# Minibinder mutations against a polymerase beta nucleotidyltransferase domain

The binder covered a mostly helical surface of its target, a polymerase beta nucleotidyltransferase domain-containing protein from Thermococcaceae. Aromatic and aliphatic side chains lay exposed there, bordered by charged ones.

Target sequence: MEIEEKIRKALEGHHEIIFAYLHGSFLVTEGFMDIDIAVYVDDSVRDYLEYELSLAVELERMIGKDVDVRVLNDAPPAFRYRAIKGKVILDRDPEVRLNFIERTVWEYLDYEPLERRMREEFLSSIKRV

Starting minibinder, 92 residues: SRRDFSAEEGREYALSIIRRNLEAQGADDDLDDVELNLSDEELADFVDAFMAMFLAEPGAEFENLLALLKRQLTRNEELKREFMAALRARFA

Backbone model:
């Protein structure tokens, strides 16, 4: 896909990016849509918000479409989970990426108390057989 | 070693394994203490079933099974190791 390849080449020039994902509606529909990019960066990046905005502007100029950039390093587990289900478009260090995936999955499986009624109903459905 | 589960097939398989192990323990009433006795092949299938549910929808109809999975992973280091290895292989 021409747009994806333009994004990949732009990101390759950013040596602070260790890996990146393309996610969201761009992956599942055609036509005009927002492009969602998630990046994992090294410690040379000091201000994630400024980095996100600056990179988004750069990419929008190159491809002529709205681009949303999010840094994964401090993102909430729910966002990180959605991002890793997307398409990896840059991966300079597979071990860092795989370790990030492990942490994300473990944190997304966060043990939050289920509502007492829901848990009791689930346990009953398993025990009946 | 990879089995292609739909999310629904994964749910049904995971429930069948849990149900079997509860019966083998003499109808133990505490699901949190169920011990999963899995052959190597069953372990791989169990992990693949949960992976299919995990990847299909974020937190949807699988919350109760995912909570059970995390409980079992916390108590069983070998299961945890195998699940994480499968996760790494899936995303490699």
């Amino acid at each position: 896909m021409e747009i994806e390849e333009k994004i990949r080449k732009a990101l390759e020039g950013h040596h602070e990016i260790i890996f990146a994902y393309l996610h969201g509606s761009f992956l599942v529909t055609e036509g005009f849509m927002d492009i969602d990019i998630a990046v994992y960066v090294d410690d040379s990046v000091r201000d994630y918000l400024e980095y996100e905005l600056s990179l988004a502007v750069e990419l929008e100029r190159m491809i002529g479409k709205d681009v949303d950039v999010r840094v994964l390093n401090d993102a909430p587990p729910a966002f990180r989970y959605r991002a890793i289900k997307g398409k990896v478009i840059l991966d300079r260090d597979p071990e860092v990426r795989l370790n990030f995936i492990e942490r994300t999955v473990w944190e997304y499986l966060d043990y939050e108390p289920l509502e007492r009624r829901m848990r009791e109903e689930f346990l009953s459905s398993i025990k009946r057989v | 070693s990879r089995r292609d589960f739909s999310a629904e097939e994964g749910r049904e398989y995971a429930l069948s394994i849990i149900r079997r192990n509860l019966e083998a323990q003499g109808a133990d009433d505490d699901l949190d203490d169920v011990e999963l006795n899995l052959s190597d092949e069953e372990l791989a299938d169990f992990v693949d079933a949960f992976m299919a549910m995990f990847l299909a929808e974020p937190g949807a109809e699988f919350e109760n099974l995912l909570a059970l999975l995390k409980r079992q992973l916390t108590r069983n280091e070998e299961l945890k190791r195998e699940f994480m290895a499968a996760l790494r292989a899936r995303f490699a």

One target helix presented L98, I101, V105, W106, Y108 and L109, with the acidic E95, E102 and D110 along it. Target Y81, I84 and K85 lay on a neighboring helix, and R119, F122 and I126 on another. The binder met this surface mainly with its third and fourth helices and the loop after its second.

All structures and changes in binding described here were computed, and none was checked by experiment. Each variant was made from the best design so far, called the working design, and compared with it. Mutations always refer to the binder.

## L55D and L87I

In the binder's loop, L55 made a backbone hydrogen bond to target K85, while L87 in helix 4 lay against target I101, E102 and V105. The variant with aspartate and isoleucine at these positions was predicted to bind more tightly and became the working design.

D55 formed a salt bridge with target K85, and I87 kept only the V105 contact. Binder F50 gained target V105 and L109, and binder M51 reached target Y81, although binder F54 lost V105 and its backbone bond to Y81. The charge pair and the repacking may both have helped.

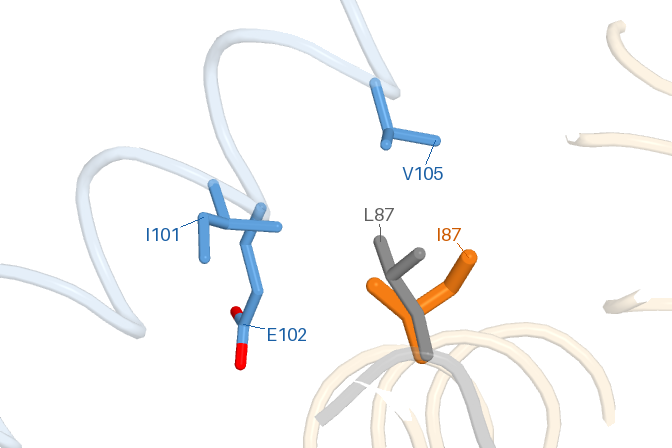
L87I beside target I101, E102 and V105, with the old side chain gray, the new one orange and target residues blue. Dashes in these pictures mark polar contacts in a single prediction; the description keeps to bonds found in a majority of the models.

## K70N and K80F

Binder K70 in helix 3 rested on target W106 and L109, and binder K80 in helix 4 also touched W106. With asparagine and phenylalanine in their places, the binder was predicted to bind much more weakly, and no reliable complex emerged. Lysine's long methylene chain can lie along a tryptophan ring, and losing two such chains may have left W106 poorly covered.

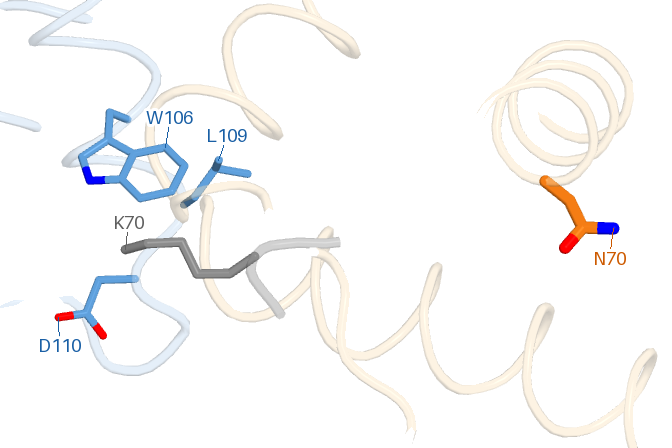
K70N with target W106, L109 and D110.

## K70R and R88I

Here K70, on target W106 and L109, became arginine. Isoleucine replaced helix 4's R88, which had salt bridges to target E95 and E102, a hydrogen bond to N99 and packing against L98. The variant was predicted to bind more weakly.

R70 touched target L109 and D110 but left W106, and I88 retained only packing on E102. Nearby contacts shifted, with binder M84 moving from target W106 to V105. Removing a positive charge from between two glutamates was a likely cost, though R70 may have contributed.

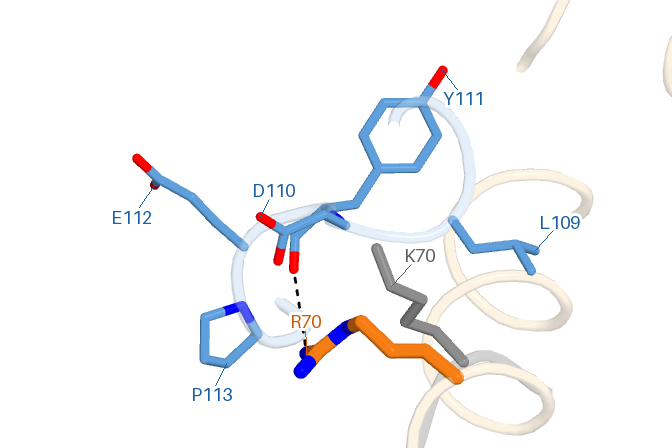
K70R near target L109, D110 and Y111.

## L69M and M84R

L69 in binder helix 3 contacted target L109, and M84 in helix 4 lay across target E102 and W106. Changing them to methionine and arginine gave a variant predicted to bind far more weakly, with no trustworthy pose. Arginine could in principle pair with E102, but its charge may have been hard to accommodate so near the hydrophobic center. The effect of L69M could not be separated out.

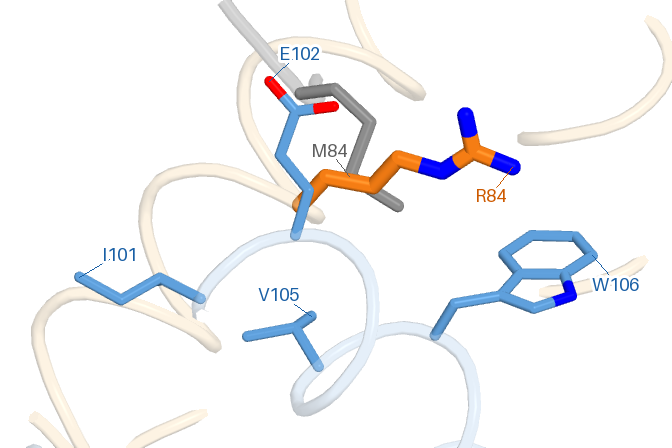
M84R among target I101, E102, V105 and W106.

## K70M and I87V

Methionine replaced K70, the lysine on target W106 and L109, and valine replaced I87, which touched target V105. This pair was predicted to bind more weakly.

Both new residues kept those partners, but binder F50 lost target V105 and binder L69 lost target L109. The smaller valine may have loosened the packing, and methionine lacked a charge to complement the nearby target D110.

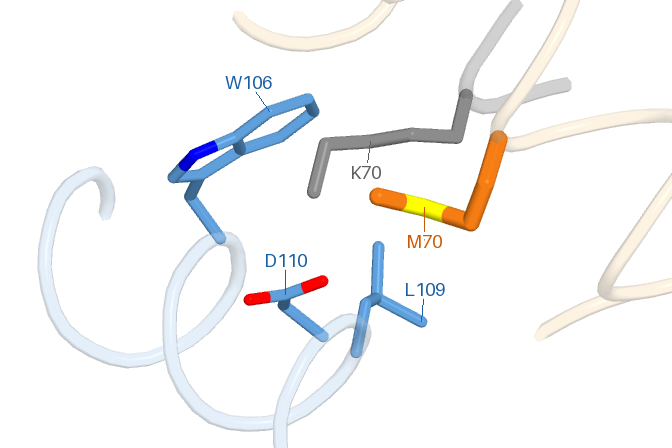
K70M beside target W106, L109 and D110.

## K70N and K80V

The two binder lysines flanking target W106 were changed to asparagine at 70 and valine at 80. The variant was predicted to bind much more weakly and could not be placed with confidence. Its resemblance to the K70N and K80F variant cast suspicion on the short, polar N70, although both variants had also lost K80.

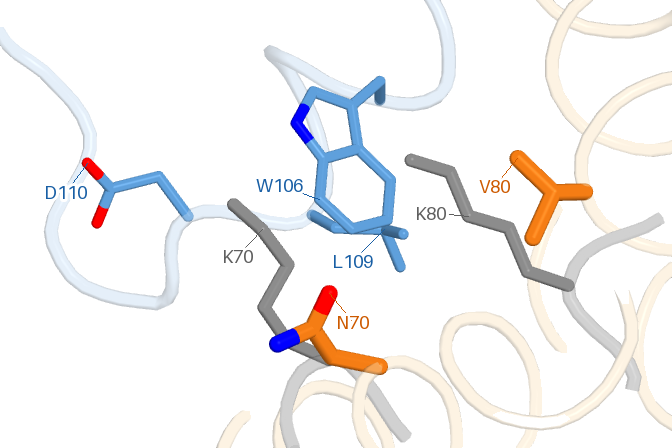
K70N and K80V with target W106, L109 and D110.

## F54L and D55L

Binder F54 sat against target Y81 and Y108, and D55 paired with target K85. With leucine at both loop positions, the binder was predicted to bind about as tightly as before, and the working design stayed.

L54 kept Y81 and added a backbone hydrogen bond to it, while L55 only grazed Y81 and K85. Binder A56 gained a backbone bond to target K85. These bonds may have offset the lost salt bridge and packing, suggesting that the bridge was dispensable in this setting.

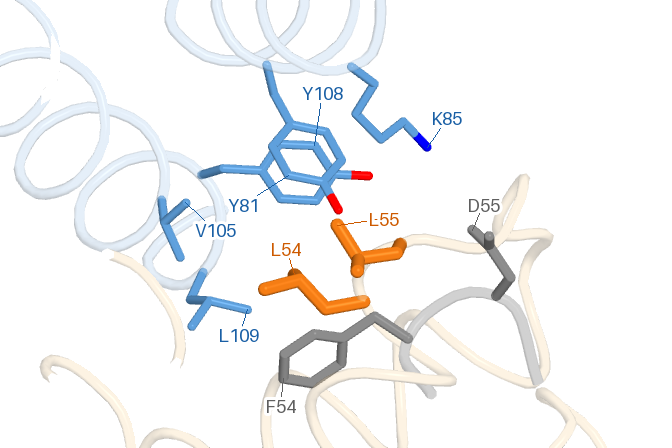
F54L and D55L near target Y81, K85, V105, Y108 and L109.

## F54Y and R88W

This variant added a hydroxyl to F54, which lay on target Y81 and Y108, and put tryptophan in place of R88, the partner of target E95, L98, N99 and E102. It was predicted to bind far more weakly, and its placement was uncertain. Tryptophan cannot make arginine's salt bridges, and its bulk probably suited this acidic patch poorly. The tyrosine may have added to the loss.

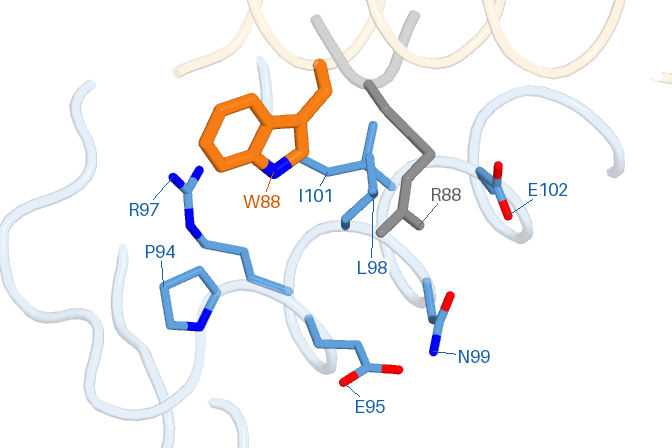
R88W near target E95, L98, N99 and E102.

## D55E and I87Y

D55, bridged to target K85, was lengthened to glutamate, and I87, on target V105, was enlarged to tyrosine. The resulting binder was predicted to bind much more weakly, with no dependable model of the complex. Crowding by tyrosine in a space that had held leucine or isoleucine was plausible, but the glutamate could not be cleared simply because it kept the charge.

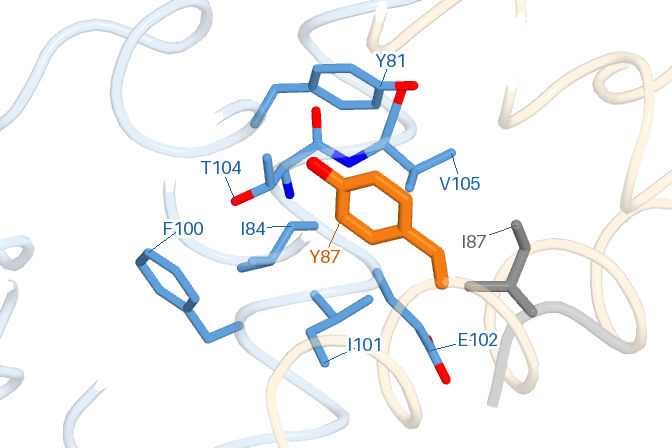
I87Y among target I84, I101, E102 and V105.

## D55A and K80E

Alanine removed the carboxylate that D55 offered target K85, and glutamate reversed the charge of K80 beside target W106. Together they gave a variant predicted to bind more weakly.

Binder A55 and F54 made backbone hydrogen bonds to target Y81, and E80 still touched target W106, but binder I87 lost target V105. Since D55 had been replaced once without a net penalty, the charge reversal beside an already acidic helix was a reasonable suspect.

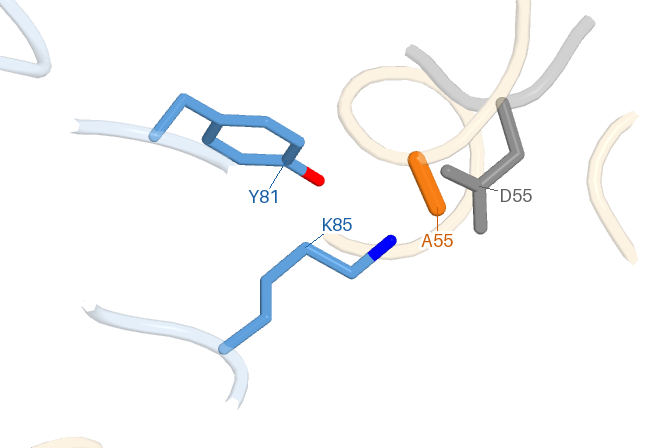
D55A beside target Y81 and K85.

## E63S and R90Y

E63 in binder helix 3 lay against target Y111, whereas R90 in helix 4 had no lasting contact with the target. The variant carrying serine and tyrosine was predicted to bind more tightly, and it took over as the working design.

S63 only brushed Y111, and Y90 still had no steady partner. Binder P58 now reached target Y111 and binder F62 reached target Y108, while binder M51 lost target Y81. The smaller, neutral serine may have let this stretch settle closer. The contacts did not reveal any role for Y90.

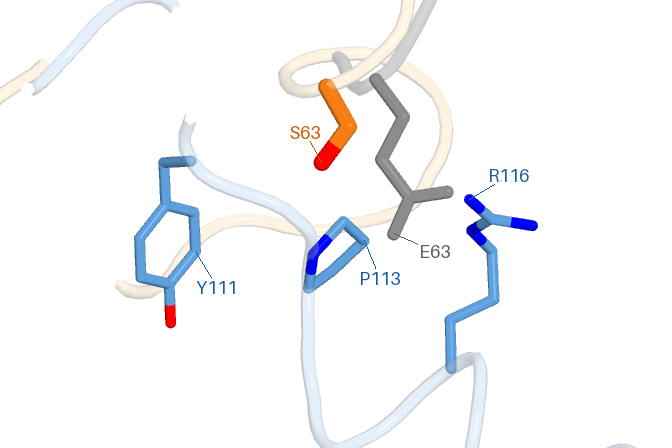
E63S near target Y111, P113 and R116.

## A60S and L66F

In helix 3, A60 scarcely reached target R116, and L66 contacted target Y108. After they became serine and phenylalanine, predicted binding was essentially unchanged, so neither was kept.

S60 just skimmed target P113, and F66 spanned target Y108 and L109. Binder K70 gained target D110 and a hydrogen bond to the W106 backbone, but binder F62 lost Y108. The larger ring seemed to fit, trading one set of contacts for another.

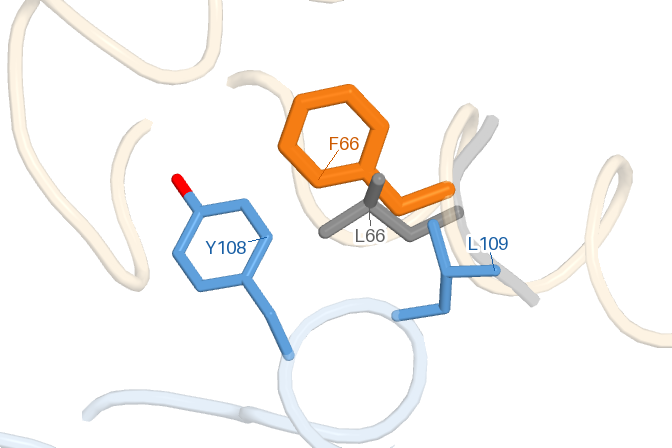
L66F against target Y108 and L109.

## F50T and F91P

F50 in helix 2 covered target V105, Y108 and L109. F91 in helix 4 lay on target I84 and I101 and made a backbone hydrogen bond to R97. With threonine and proline substituted, the binder was predicted to bind far more weakly, and no convincing pose was found. Two large hydrophobic contacts had probably been lost at once, and proline, lacking an amide hydrogen, may also have distorted the helix end.

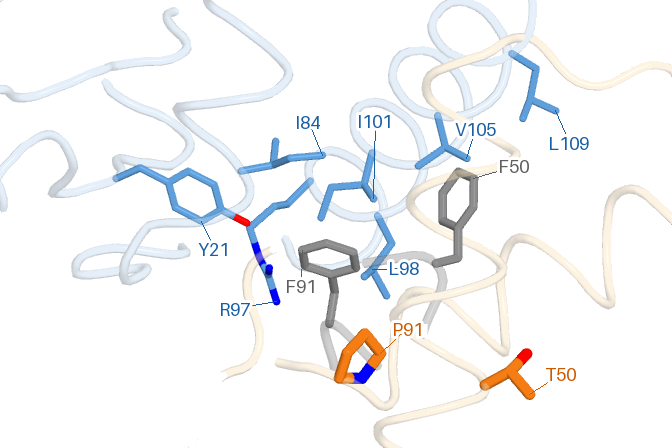
F91P and F50T with target I84, R97, I101, V105 and L109.

## F54N and K80E

F54, by now against target Y81, K85 and Y108, became asparagine, and K80, on target W106, became glutamate. The combination was predicted to bind more weakly.

N54 held no consistent contact, E80 stayed on W106, and binder K70 gained a hydrogen bond to the W106 backbone. A small amide was probably a poor match for two tyrosine rings, though K80E had also appeared in an earlier weaker prediction.

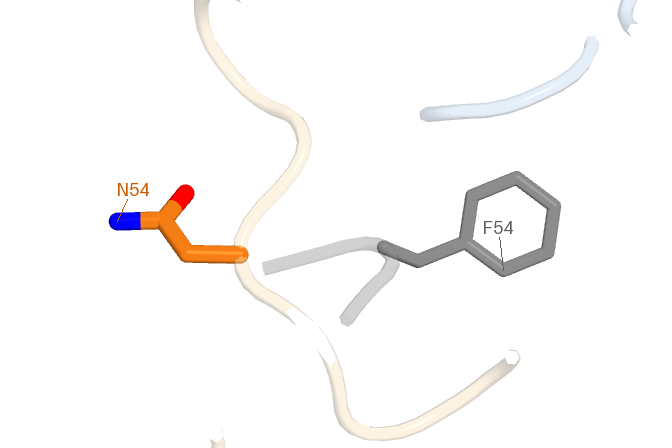
F54N, with no target residue close enough to be drawn.

## M51Q and L73I

M51 in helix 2 touched target K85 and made a backbone hydrogen bond to it, while L73 in helix 3 rested on target W106. The glutamine and isoleucine variant was predicted to bind much more weakly, leaving its pose unresolved. Isoleucine branches nearer the backbone than leucine and may have fitted the helix or the tryptophan less well. Glutamine also made position 51 more polar.

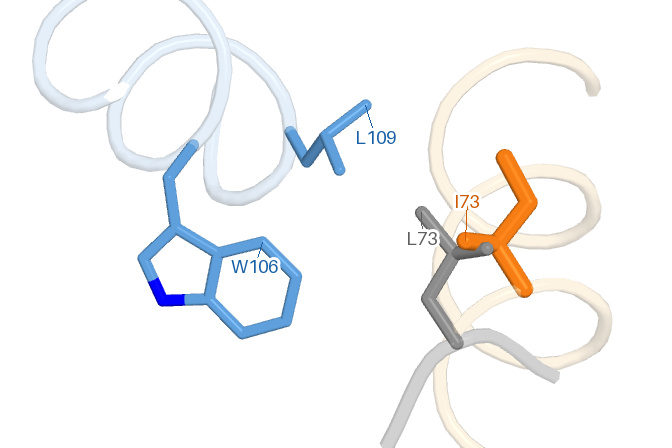
L73I beside target W106 and L109.

## M51Q and F62I

Glutamine again replaced M51 at target K85, this time with isoleucine replacing F62, which lay on target Y108. This variant was predicted to bind more weakly.

Q51 hydrogen-bonded to target Y81 instead, and I62 had no stable contact. Binder F54 lost target K85 and binder P58 lost target Y111, and gains by binder K70 at target W106 and D110 apparently did not compensate. The milder loss suggested that M51Q alone did not explain the result with L73I.

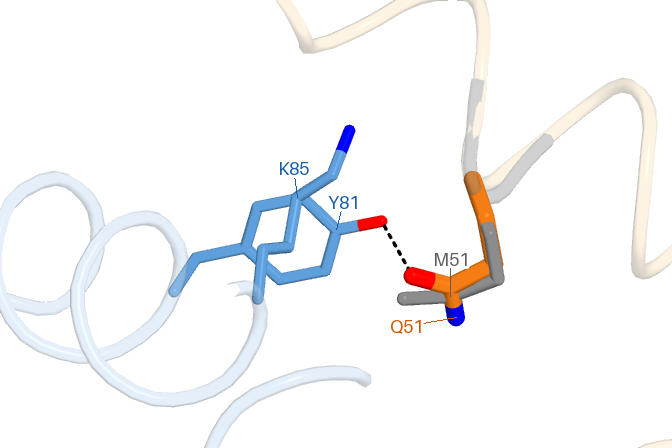
M51Q near target Y81 and K85.

## F50N and D55E

F50, spanning target V105, Y108 and L109, was changed to asparagine. D55, now only marginally in touch with target K85, became glutamate. The variant was predicted to bind far more weakly, and its orientation on the target remained in doubt. As with threonine, a small polar residue at 50 probably left a hydrophobic patch uncovered. However, D55E had now also featured in two large losses.

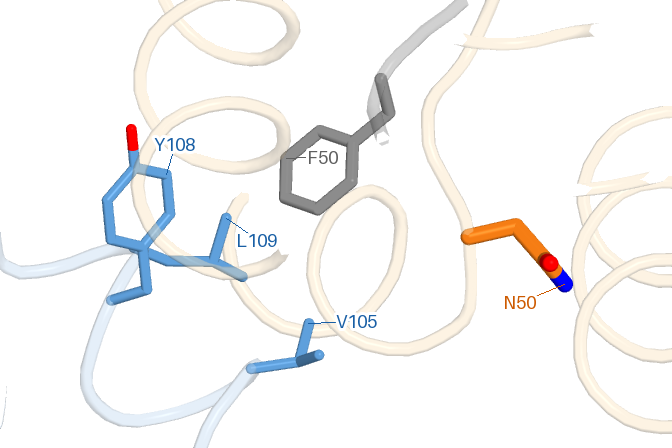
F50N with target V105, Y108 and L109.

## F54Y and L66N

Tyrosine replaced F54, which touched target Y81, K85 and Y108, and asparagine replaced L66, another partner of Y108. The binder carrying both was predicted to bind more weakly.

Y54 kept only Y81, N66 shifted to target L109, and binder F50 lost target V105. Binder L15, I18 and R19 gained contacts with target I126, but these seemed not to make up for uncovering Y108. Because F54Y cost less here than with R88W, the tryptophan had likely deepened that earlier loss.

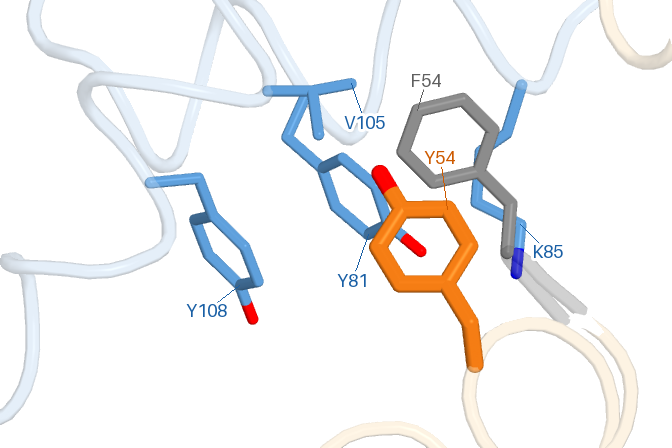
F54Y near target Y81, K85, V105 and Y108.

## G59A and M84F

G59 in the binder's loop had no persistent target contact, and M84 lay across target E102 and W106. With alanine and phenylalanine there, the variant was predicted to bind more tightly, and both mutations were carried forward.

F84 kept both partners and added target V105, while A59 still made no steady contact. The ring likely filled the space between valine and tryptophan better, consistent with the poor prediction for the arginine variant. Alanine may have helped by stiffening the loop.

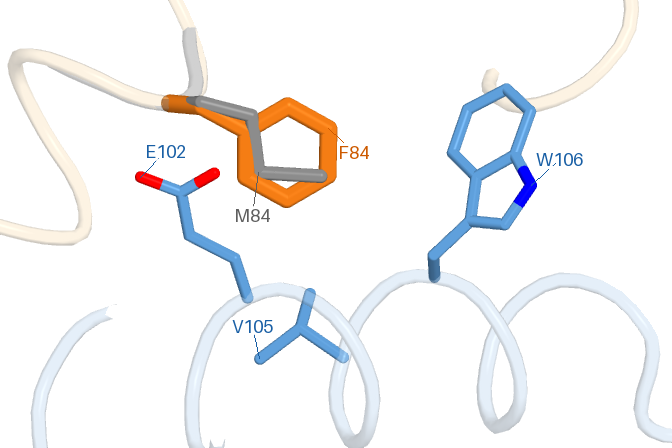
M84F against target E102, V105 and W106.

## The resulting design

The best design overall combined L55D, G59A, E63S, M84F, L87I and R90Y. It was predicted to bind much more tightly than the starting design, and its interface was modelled with confidence.

Final sequence: SRRDFSAEEGREYALSIIRRNLEAQGADDDLDDVELNLSDEELADFVDAFMAMFDAEPAAEFSNLLALLKRQLTRNEELKREFFAAIRAYFA

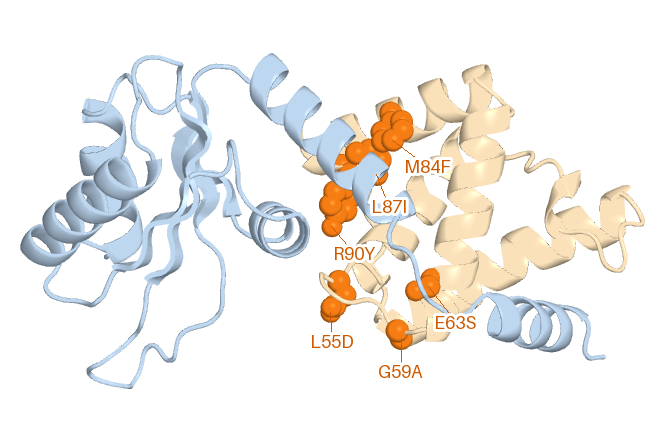
The whole final complex, with the target pale blue, the binder pale orange and side chains that differ from the start as orange spheres.

## What this target wants from a binder

The predictions favored hydrophobic cover over target V105, W106, Y108 and L109. Binder F50 and F84 supplied rings, supported by L66, L69, L73 and I87, while F91 covered target I84 and I101. Position 66 appeared to accept leucine or phenylalanine. Position 54 favored phenylalanine, with leucine tolerated, against target Y81.

Around this center, the predictions favored long, basic binder side chains: R88 between target E95 and E102, K70 across W106 and L109 toward D110, and K80 beside W106. A small residue at 63 suited the target loop around Y111 and P113. D55 was retained, but in the final model it made a backbone hydrogen bond to target Y108 and no longer bridged to K85.

Farther out, binder L15, L31, N64 and L65 covered target F122, and binder D32 paired with target R119. These binder positions went untested, as did R71, whose charge sat close to that of R119.

The predictions argued against small polar residues at binder positions 50, 54, 66 and 70, arginine at 84, tyrosine at 87, proline at 91, glutamate at 55 or 80, and removal of the arginine at 88. Because every mutation came paired with another, each of these preferences remained an inference.